User: A phenylalanine on a short helix, with methionines nearby, marks this site on a DUF4352 domain-containing protein from an unclassified Arthrobacter. How does a 78-residue minibinder meet it?

Target: MTDNGKTVASFVIKSIQVDPKCTNPSAMPSKNGHFVALEVSMQTDAALAESVNPQFGLAGYAWKAIAANGTTFNGDLMSFESIMCLPEAENFPSALGPGEKATGKIILDVPTPTGVLVHKQGFMPTGWEWQYPAK

Starting binder: GEWRPLFKIAYTLKSGEKRKALFYLDEDDFFGGAARLMVDFDDFDEDDEDDPDEVTMDEDRFRPALRQIIRLFRRRRQ

Co-folded model of the target and the binder:
Amino acid sequence: MTDNGKTVASFVIKSIQVDPKCTNPSAMPSKNGHFVALEVSMQTDAALAESVNPQFGLAGYAWKAIAANGTTFNGDLMSFESIMCLPEAENFPSALGPGEKATGKIILDVPTPTGVLVHKQGFMPTGWEWQYPAK
Amino acid sequence: GEWRPLFKIAYTLKSGEKRKALFYLDEDDFFGGAARLMVDFDDFDEDDEDDPDEVTMDEDRFRPALRQIIRLFRRRRQ
């Protein structure tokens, strides 16, 4: 992730798991059919403090799922059920400030057990894509 | 910015009274996909039973769920 030619954040998706075991005692089944768990490791540069909004995250509604037949799911991948799948301590935080790092899991609520996850923020010209399950 | 609906939780107090909590995210022009959460506690009479984003529970399940949702949108301290 870069801003005006400077890297302000970097992250990796360390693993992708379809239909993980939800370990939160309050967990509820997926609303859309399936869960996808992304294990994320992220760090932000101190230069992020100079941005208009000095935070960076992978907010759930910026995610889209594309089924194997090319159909984009029009619903939200951030659902109550996805938030409650794992205990709080295992969840990836919604955002990091400058010079921070975190590891945790993002749970996405998708309609099909295979497809492509897309993350694109605002009107940025680029985004990121991952096949699930991981190949 | 603009507040977008996220989901609703309909919960029942021990008295039997029904309440709703409406959850919104501020998706206004923010860098990096960060969002702020707003919760509106309202006795809401829209036709919500067919809403796929509405979840129903009792008060005892609602309180820890609310805490986890709120904490998800708090930034971790270093």
């Amino acid at each position: 992730m870069t801003d005006n030619g400077k890297t302000v954040a970097s992250f990796v998706i360390k693993s992708i798991q379809v239909d993980p075991k939800c370990t939160n005692p309050s967990a509820m089944p997926s609303k859309n059919g399936h869960f996808v768990a992304l294990e994320v490791s992220m760090q932000t540069d101190a230069a992020l403090a100079e941005s208009v909004n000095p935070q960076f995250g992978l907010a759930g509604y910026a995610w889209k799922a594309i089924a194997a037949n090319g159909t984009t799911f029009n619903g939200d991948l951030m659902s109550f059920e996805s938030i409650m799948c794992l205990p709080e301590a295992e969840n990836f935080p919604s955002a990091l400030g400058p010079g921070e790092k975190a590891t945790g899991k993002i749970i996405l609520d998708v309609p099909t057990p295979t497809g492509v996850l897309v993350h694109k923020q605002g009107f940025m010209p680029t985004g990121w894509e991952w096949q699930y399950p991981a190949k | 910015g603009e507040w977008r609906p996220l989901f609703k939780i309909a919960y029942t107090l021990k008295s039997g009274e029904k309440r709703k909590a409406l959850f919104y995210l501020d998706e206004d022009d923010f860098f990096g996909g960060a969002a702020r959460l707003m919760v509106d506690f309202d006795d809401f009479d829209e036709d919500d039973e067919d809403d796929p984003d509405e979840v129903t529970m009792d008060e005892d399940r609602f309180r820890p769920a609310l805490r986890q949702i709120i904490r998800l949108f708090r930034r971790r301290r270093q």

Model: Every structure and outcome here is computed by a prediction model, with nothing measured in a lab. The binder surrounds that residue, target Phe80, with Phe7, Ile9, Val55 and Met57 from its strands and Ala65 and Ile69 from its helix. Its loop around Gly32 lies along target Gly57 and Ala59. Each candidate is made from, and compared with, the working design, meaning the best so far.

User: What does R61T/I69N do?

Model: It is predicted to weaken binding greatly, and the model cannot place the binder reliably. In the binder's helix, Arg61 only grazes target Ser26 and Met28, while Ile69 rests on target Phe80. A polar asparagine beside that ring is the likelier problem, though the mutations are not separated.

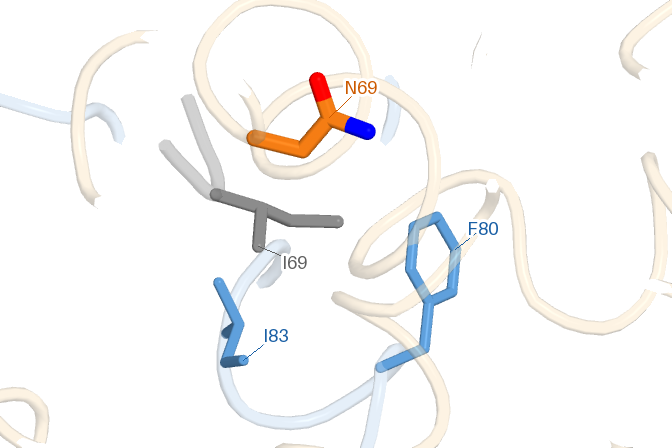
I69N overlaid on the working design's pose near target Phe80 and Ile83, with the old side chain gray, the new one orange and target residues blue. These views use one predicted model apiece and draw its polar contacts as dashes; the description keeps to bonds found in a majority of the models.

User: And A34H/A65Y?

Model: This candidate is far less likely to bind, by the model. Binder loop residue His34 adds hydrogen bonds to target Asn53 and Tyr61, and helix residue Tyr65 reaches target Ile83. However, binder Ile69 leaves target Phe80, suggesting that the bulky tyrosine disturbs the fit.

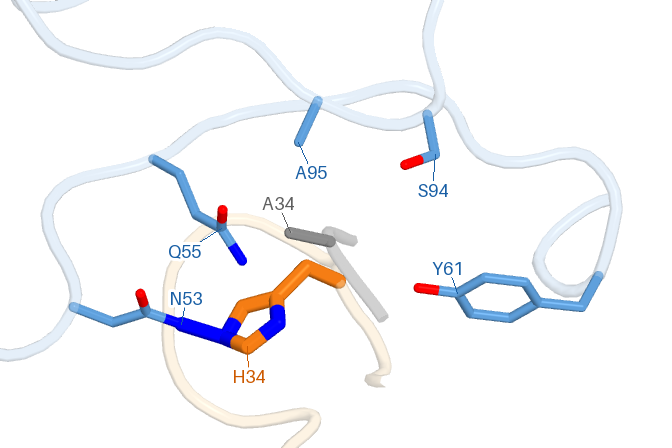
A34H with target Asn53, Gln55 and Tyr61.

User: What about A65D/L72V, both in the helix?

Model: The pair is predicted to impair binding severely, leaving no trustworthy pose. Binder Ala65 sits against target Phe80 and Met84, where burying aspartate's charge would probably be costly. Shortening binder Leu72, which touches target Ile83, may contribute.

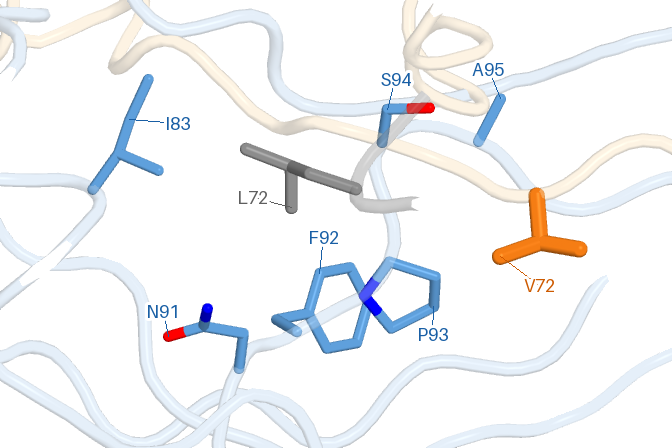
L72V overlaid on the working design's pose, near target Ile83, Asn91 and Ser94.

User: How does G32Q/Q68H fare?

Model: Predicted binding is about the same, so the working design stays. Binder Gln32 trades a hydrogen bond with target Gln121 for bonds to the backbone of target Asn53 and Gln55. In the helix, His68 drops glutamine's bonds to target Asn24 and Leu86 but settles against Ile83 and Pro87. Gains and losses may cancel.

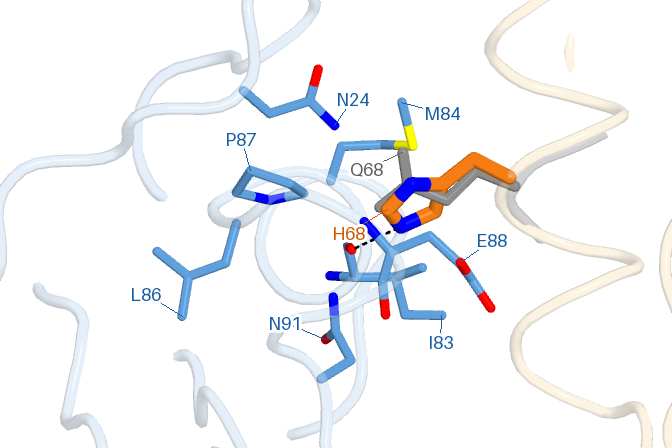
Q68H with target Asn24, Ile83, Leu86 and Pro87.

User: What happens with A35P/L72V?

Model: Binding is predicted to weaken. Pro35 in the binder's loop leans more fully on target Tyr61, but Val72 exchanges leucine's contact with target Ile83 for Asn91, and neighbouring binder Phe73 loses target Ser94. Valine may be too short to fill this space.

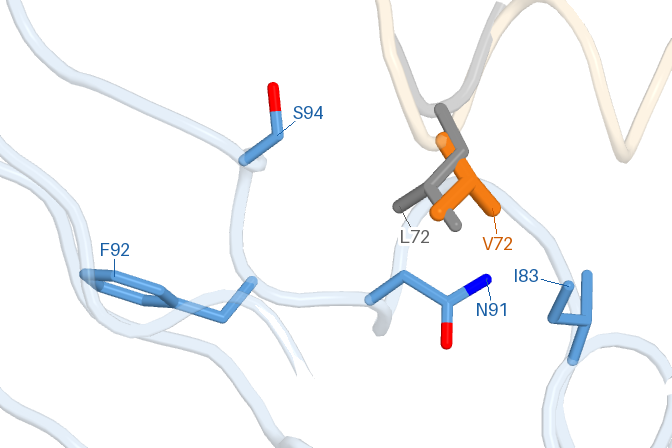
L72V with target Ile83, Asn91 and Ser94.

User: And A35K/F73Y?

Model: By the model, binding becomes much less likely. Binder Lys35, like the alanine, only brushes the target. Binder Phe73 lies against target Met78 and Ser94, and tyrosine largely gives up that packing, perhaps because its hydroxyl fits poorly there. Binder Leu6 also leaves target Met78.

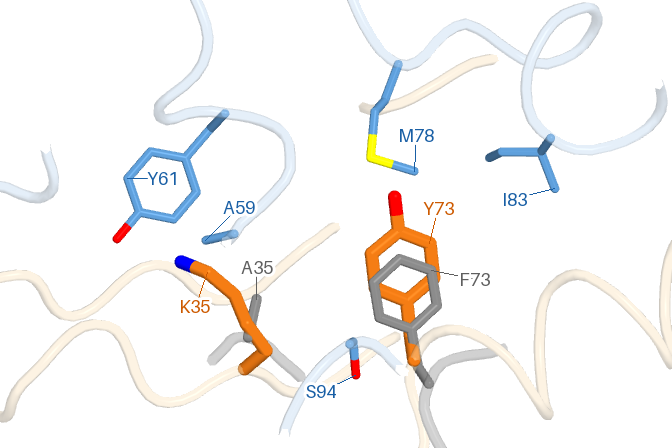
F73Y and A35K with target Tyr61, Met78, Ile83 and Ser94.

User: What does L72Y/F73Y give?

Model: It is predicted to impair binding. Both new rings touch target Ile83, but binder position 72 loses its backbone-to-backbone hydrogen bond with target Ser94. Target Met78 again parts from binder positions 6 and 73, which suggests that the smaller, nonpolar phenylalanine suits that methionine better.

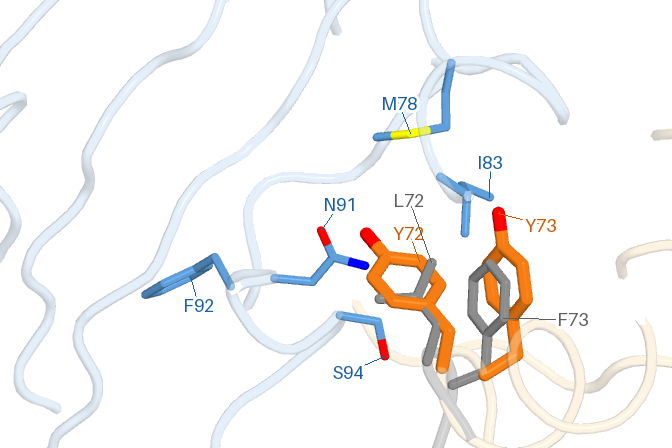
L72Y and F73Y with target Met78, Ile83 and Ser94.

User: How about P5L/F30Y?

Model: This pair is predicted to improve binding and becomes the working design. In the binder's loop, Phe30 has no lasting contact, whereas Tyr30 meets target Phe123, ring against ring. Binder Arg4 also gains a salt bridge to target Asp76. Strand position 5 makes no steady contact either way, so tyrosine is the plausible contributor, although leucine could act indirectly.

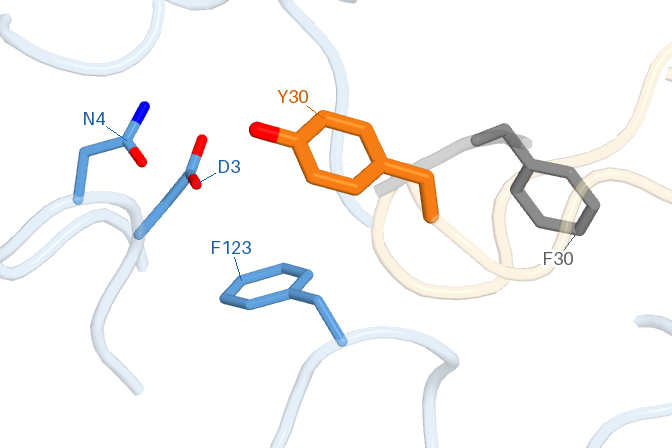
F30Y near target Asp3, Asn4 and Phe123, with the old binder overlaid on the new pose.

User: What comes of I9S/D29Y?

Model: Predicted binding weakens sharply. Binder Ser9 still touches target Phe80, but offers much less nonpolar surface than isoleucine. In the loop, binder Asp29 rests on target Gly122, while its tyrosine replacement only skims target Asn53, Gln55 and Tyr61. Either mutation could be responsible.

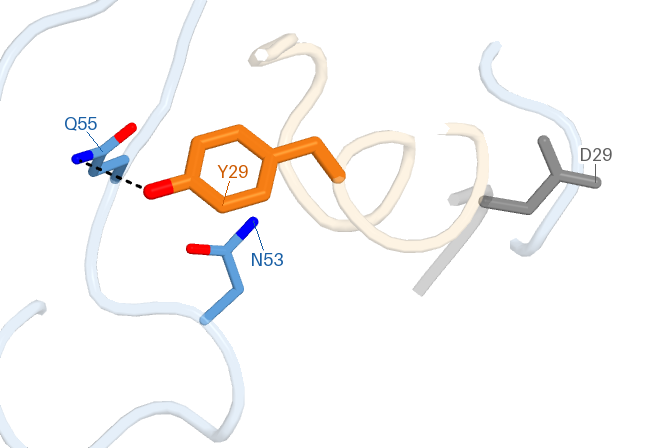
D29Y near target Asn53 and Gln55, with the old binder overlaid on the new pose.

User: And R4A/I9V, in the first strand?

Model: The candidate is less likely to bind, by the model. Alanine removes binder Arg4's salt bridge with target Asp76, and binder Val9 meets target Phe80 with a smaller side chain. Lost charge pairing and looser packing may both matter.

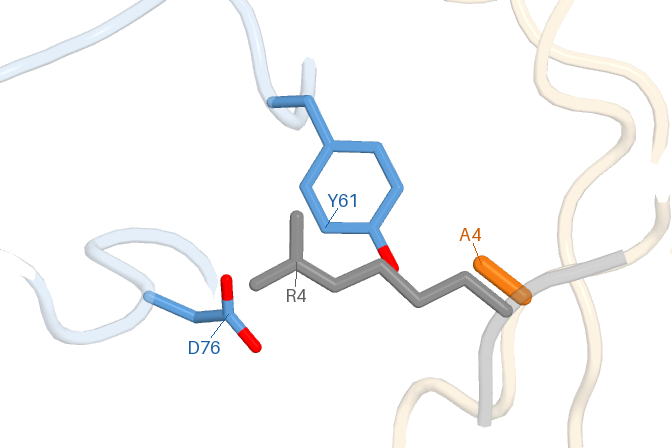
R4A with target Tyr61 and Asp76.

User: What does L6K/Y30M do?

Model: It is predicted to weaken binding. Binder Lys6 forms a salt bridge with target Asp76 but gives up leucine's packing on target Met78, and binder Met30 hardly reaches target Phe123. The new charge pair apparently cannot make up for those nonpolar contacts.

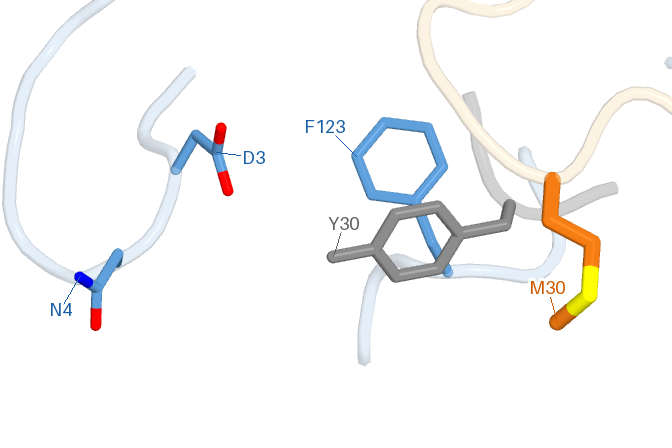
Y30M with target Asp3, Asn4 and Phe123.

User: How does I9M/E27N compare?

Model: Binding is far less likely, by the model. Yet binder Met9 still contacts target Phe80, and loop residue Asn27 keeps glutamate's contact with target Tyr61. The mutations remove a branched shape and a negative charge, but the contacts do not explain the drop.

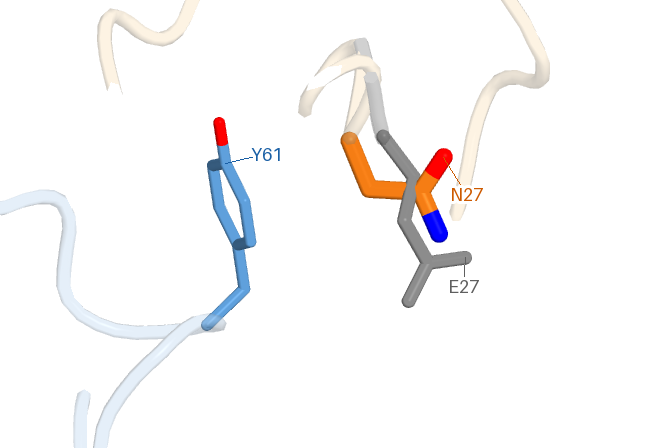
E27N with target Tyr61.

User: What about G32M/A35P?

Model: These loop mutations are predicted to strengthen binding, and both enter the working design. Binder position 32 exchanges glycine's backbone hydrogen bonds to target Gly57 and Gln121 for methionine's packing against Ala62 and Gln121. Binder Pro35 settles on target Ala59 and Gly60, where alanine has no steady contact, and may stiffen the loop. A35P also appears in a weaker candidate with L72V, so its effect alone is unknown.

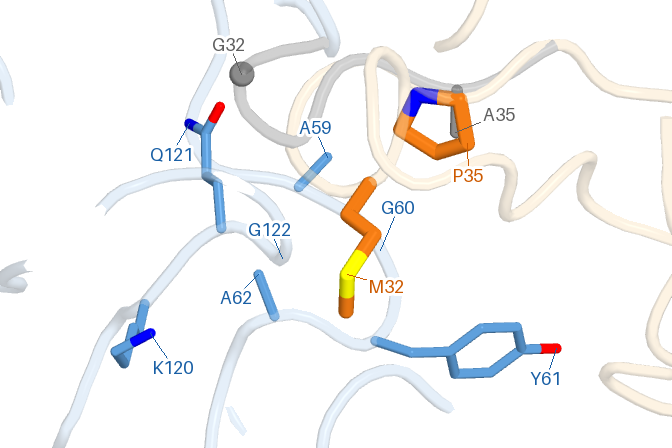
G32M and A35P near target Ala59, Gly60, Ala62 and Gln121, with the old binder overlaid on the new pose.

User: And I9V/D53N?

Model: The pair is predicted to impair binding. Binder loop residue Asp53 forms a salt bridge with target Lys31, which asparagine reduces to a hydrogen bond. Binder Val9 stays on target Phe80, while binder Tyr30 loses target Phe123. Both I9V candidates also remove a salt bridge, so valine's own cost is unclear.

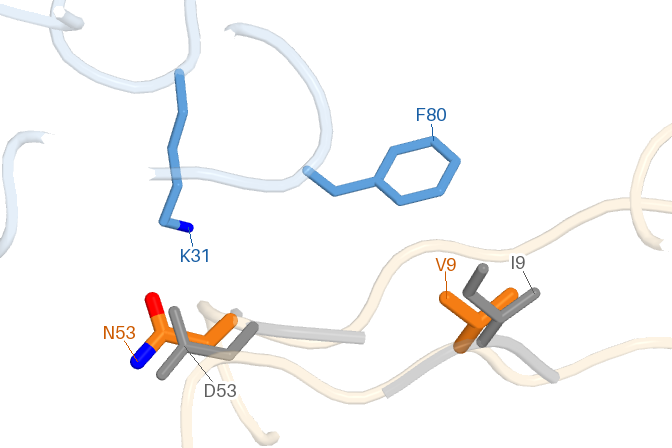
I9V and D53N with target Lys31 and Phe80.

User: What happens with Q68W/R77A?

Model: Binding is predicted to weaken drastically, with no dependable placement of the binder. Its helix residue Gln68 hydrogen-bonds to target Asn24 and the backbone of Ile83 and Leu86, a niche that tolerates histidine but may be too tight for tryptophan. Binder Arg77, in the tail, has no lasting contact, making it the lesser suspect.

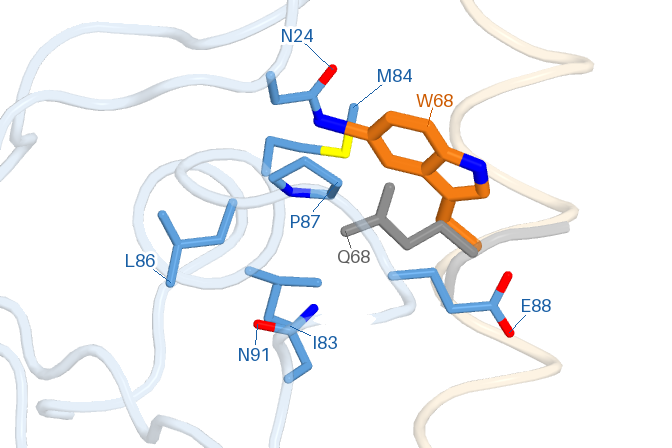
Q68W with target Asn24, Ile83, Leu86 and Glu88.

User: How does I9Q/F73L fare?

Model: It is much less likely to bind, by the model. Binder Gln9 puts a polar amide by target Phe80, and Leu73 keeps target Met78 but loses Ser94. The binder shifts, pulling its Arg4 off target Tyr61 and its Tyr30 off target Val52. A poorer central fit may be unsettling the edges.

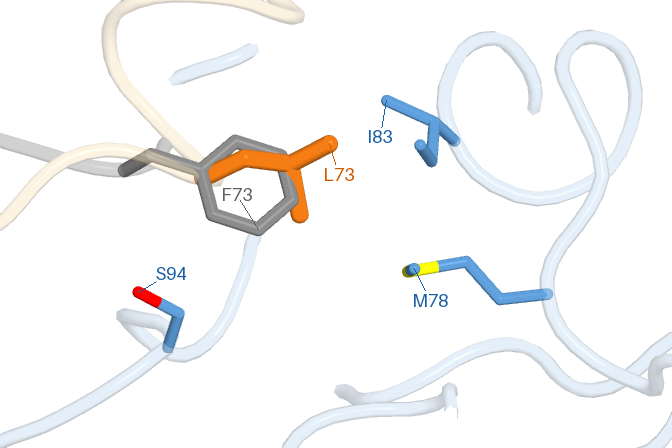
F73L with target Met78, Ile83 and Ser94.

User: And R4Y/M32L?

Model: This is predicted to impair binding heavily. Binder Tyr4 keeps neither arginine's salt bridge to target Asp76 nor its contacts with target Tyr61. Binder Leu32 leaves target Ala62 and Gln121, merely grazing Gln55, and the pose moves. The missing charge and leucine's shorter, branched shape are both possible causes.

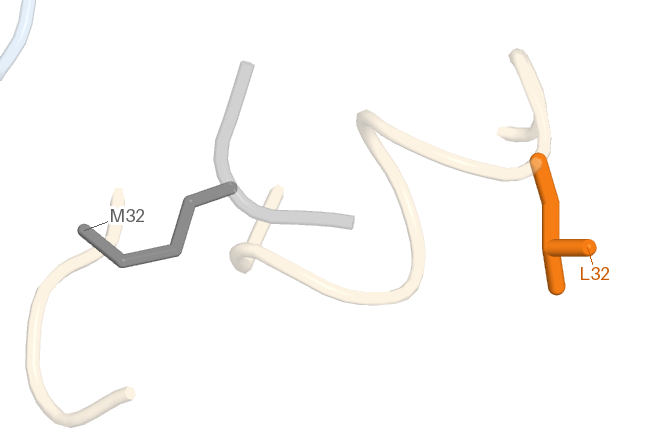
M32L with the old binder overlaid on the new pose and no target residue near enough to draw.

User: What does F7P/D53L do?

Model: Binding becomes far less likely, by the model, which finds no convincing pose. Binder Phe7 covers target Ser79, Phe80 and Ile83; proline removes that aromatic ring and probably distorts the strand. Binder Leu53 also cannot form aspartate's salt bridge with target Lys31.

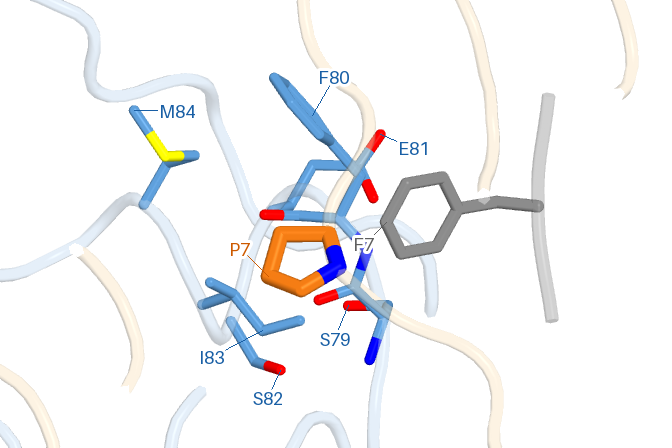
F7P overlaid on the working design's pose, near target Ser79, Phe80 and Ile83.

User: Which design is best overall?

Model: The one carrying P5L/F30Y/G32M/A35P, which by the model is far more likely to bind than the starting binder.

Final binder: GEWRLLFKIAYTLKSGEKRKALFYLDEDDYFMGAPRLMVDFDDFDEDDEDDPDEVTMDEDRFRPALRQIIRLFRRRRQ

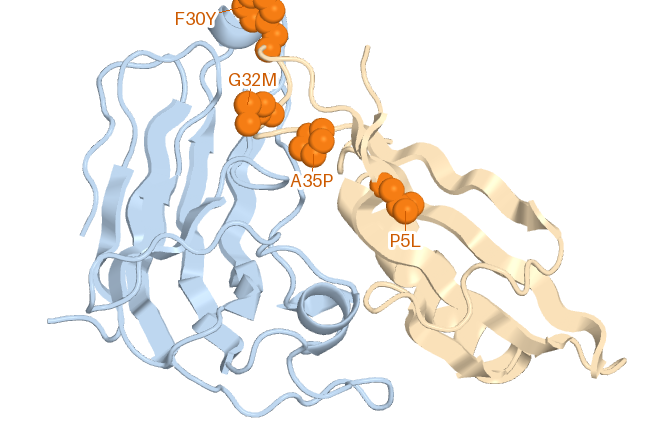
The whole final complex, with the target pale blue, the binder pale orange and side chains that differ from the start as orange spheres.

User: What does this target want from a binder?

Model: The predictions favor a closely fitted nonpolar cradle for target Phe80, Ile83 and Met84. On the binder, that means aromatic Phe7, branched Ile9, Val55, Ile69 and Leu72, flexible Met57 and small Ala65, with Leu6 and Phe73 covering target Met78.

Around it, they favor complementary charges, pairing binder Arg4, Asp53 and Arg71 with target Asp76, Lys31 and Glu88 respectively, and a medium-sized hydrogen-bonding side chain at binder position 68. The predicted gains come with added loop packing: binder Tyr30 on target Phe123, Met32 on target Ala62 and Gln121, and Pro35 on target Ala59 and Gly60.

Because the mutations come in pairs, preferences at single positions remain inferences. Still, the predictions argue against polar or charged side chains facing target Phe80, large rings at binder positions 65 and 68, tyrosine at 73, proline at 7, and giving up the surrounding salt bridges.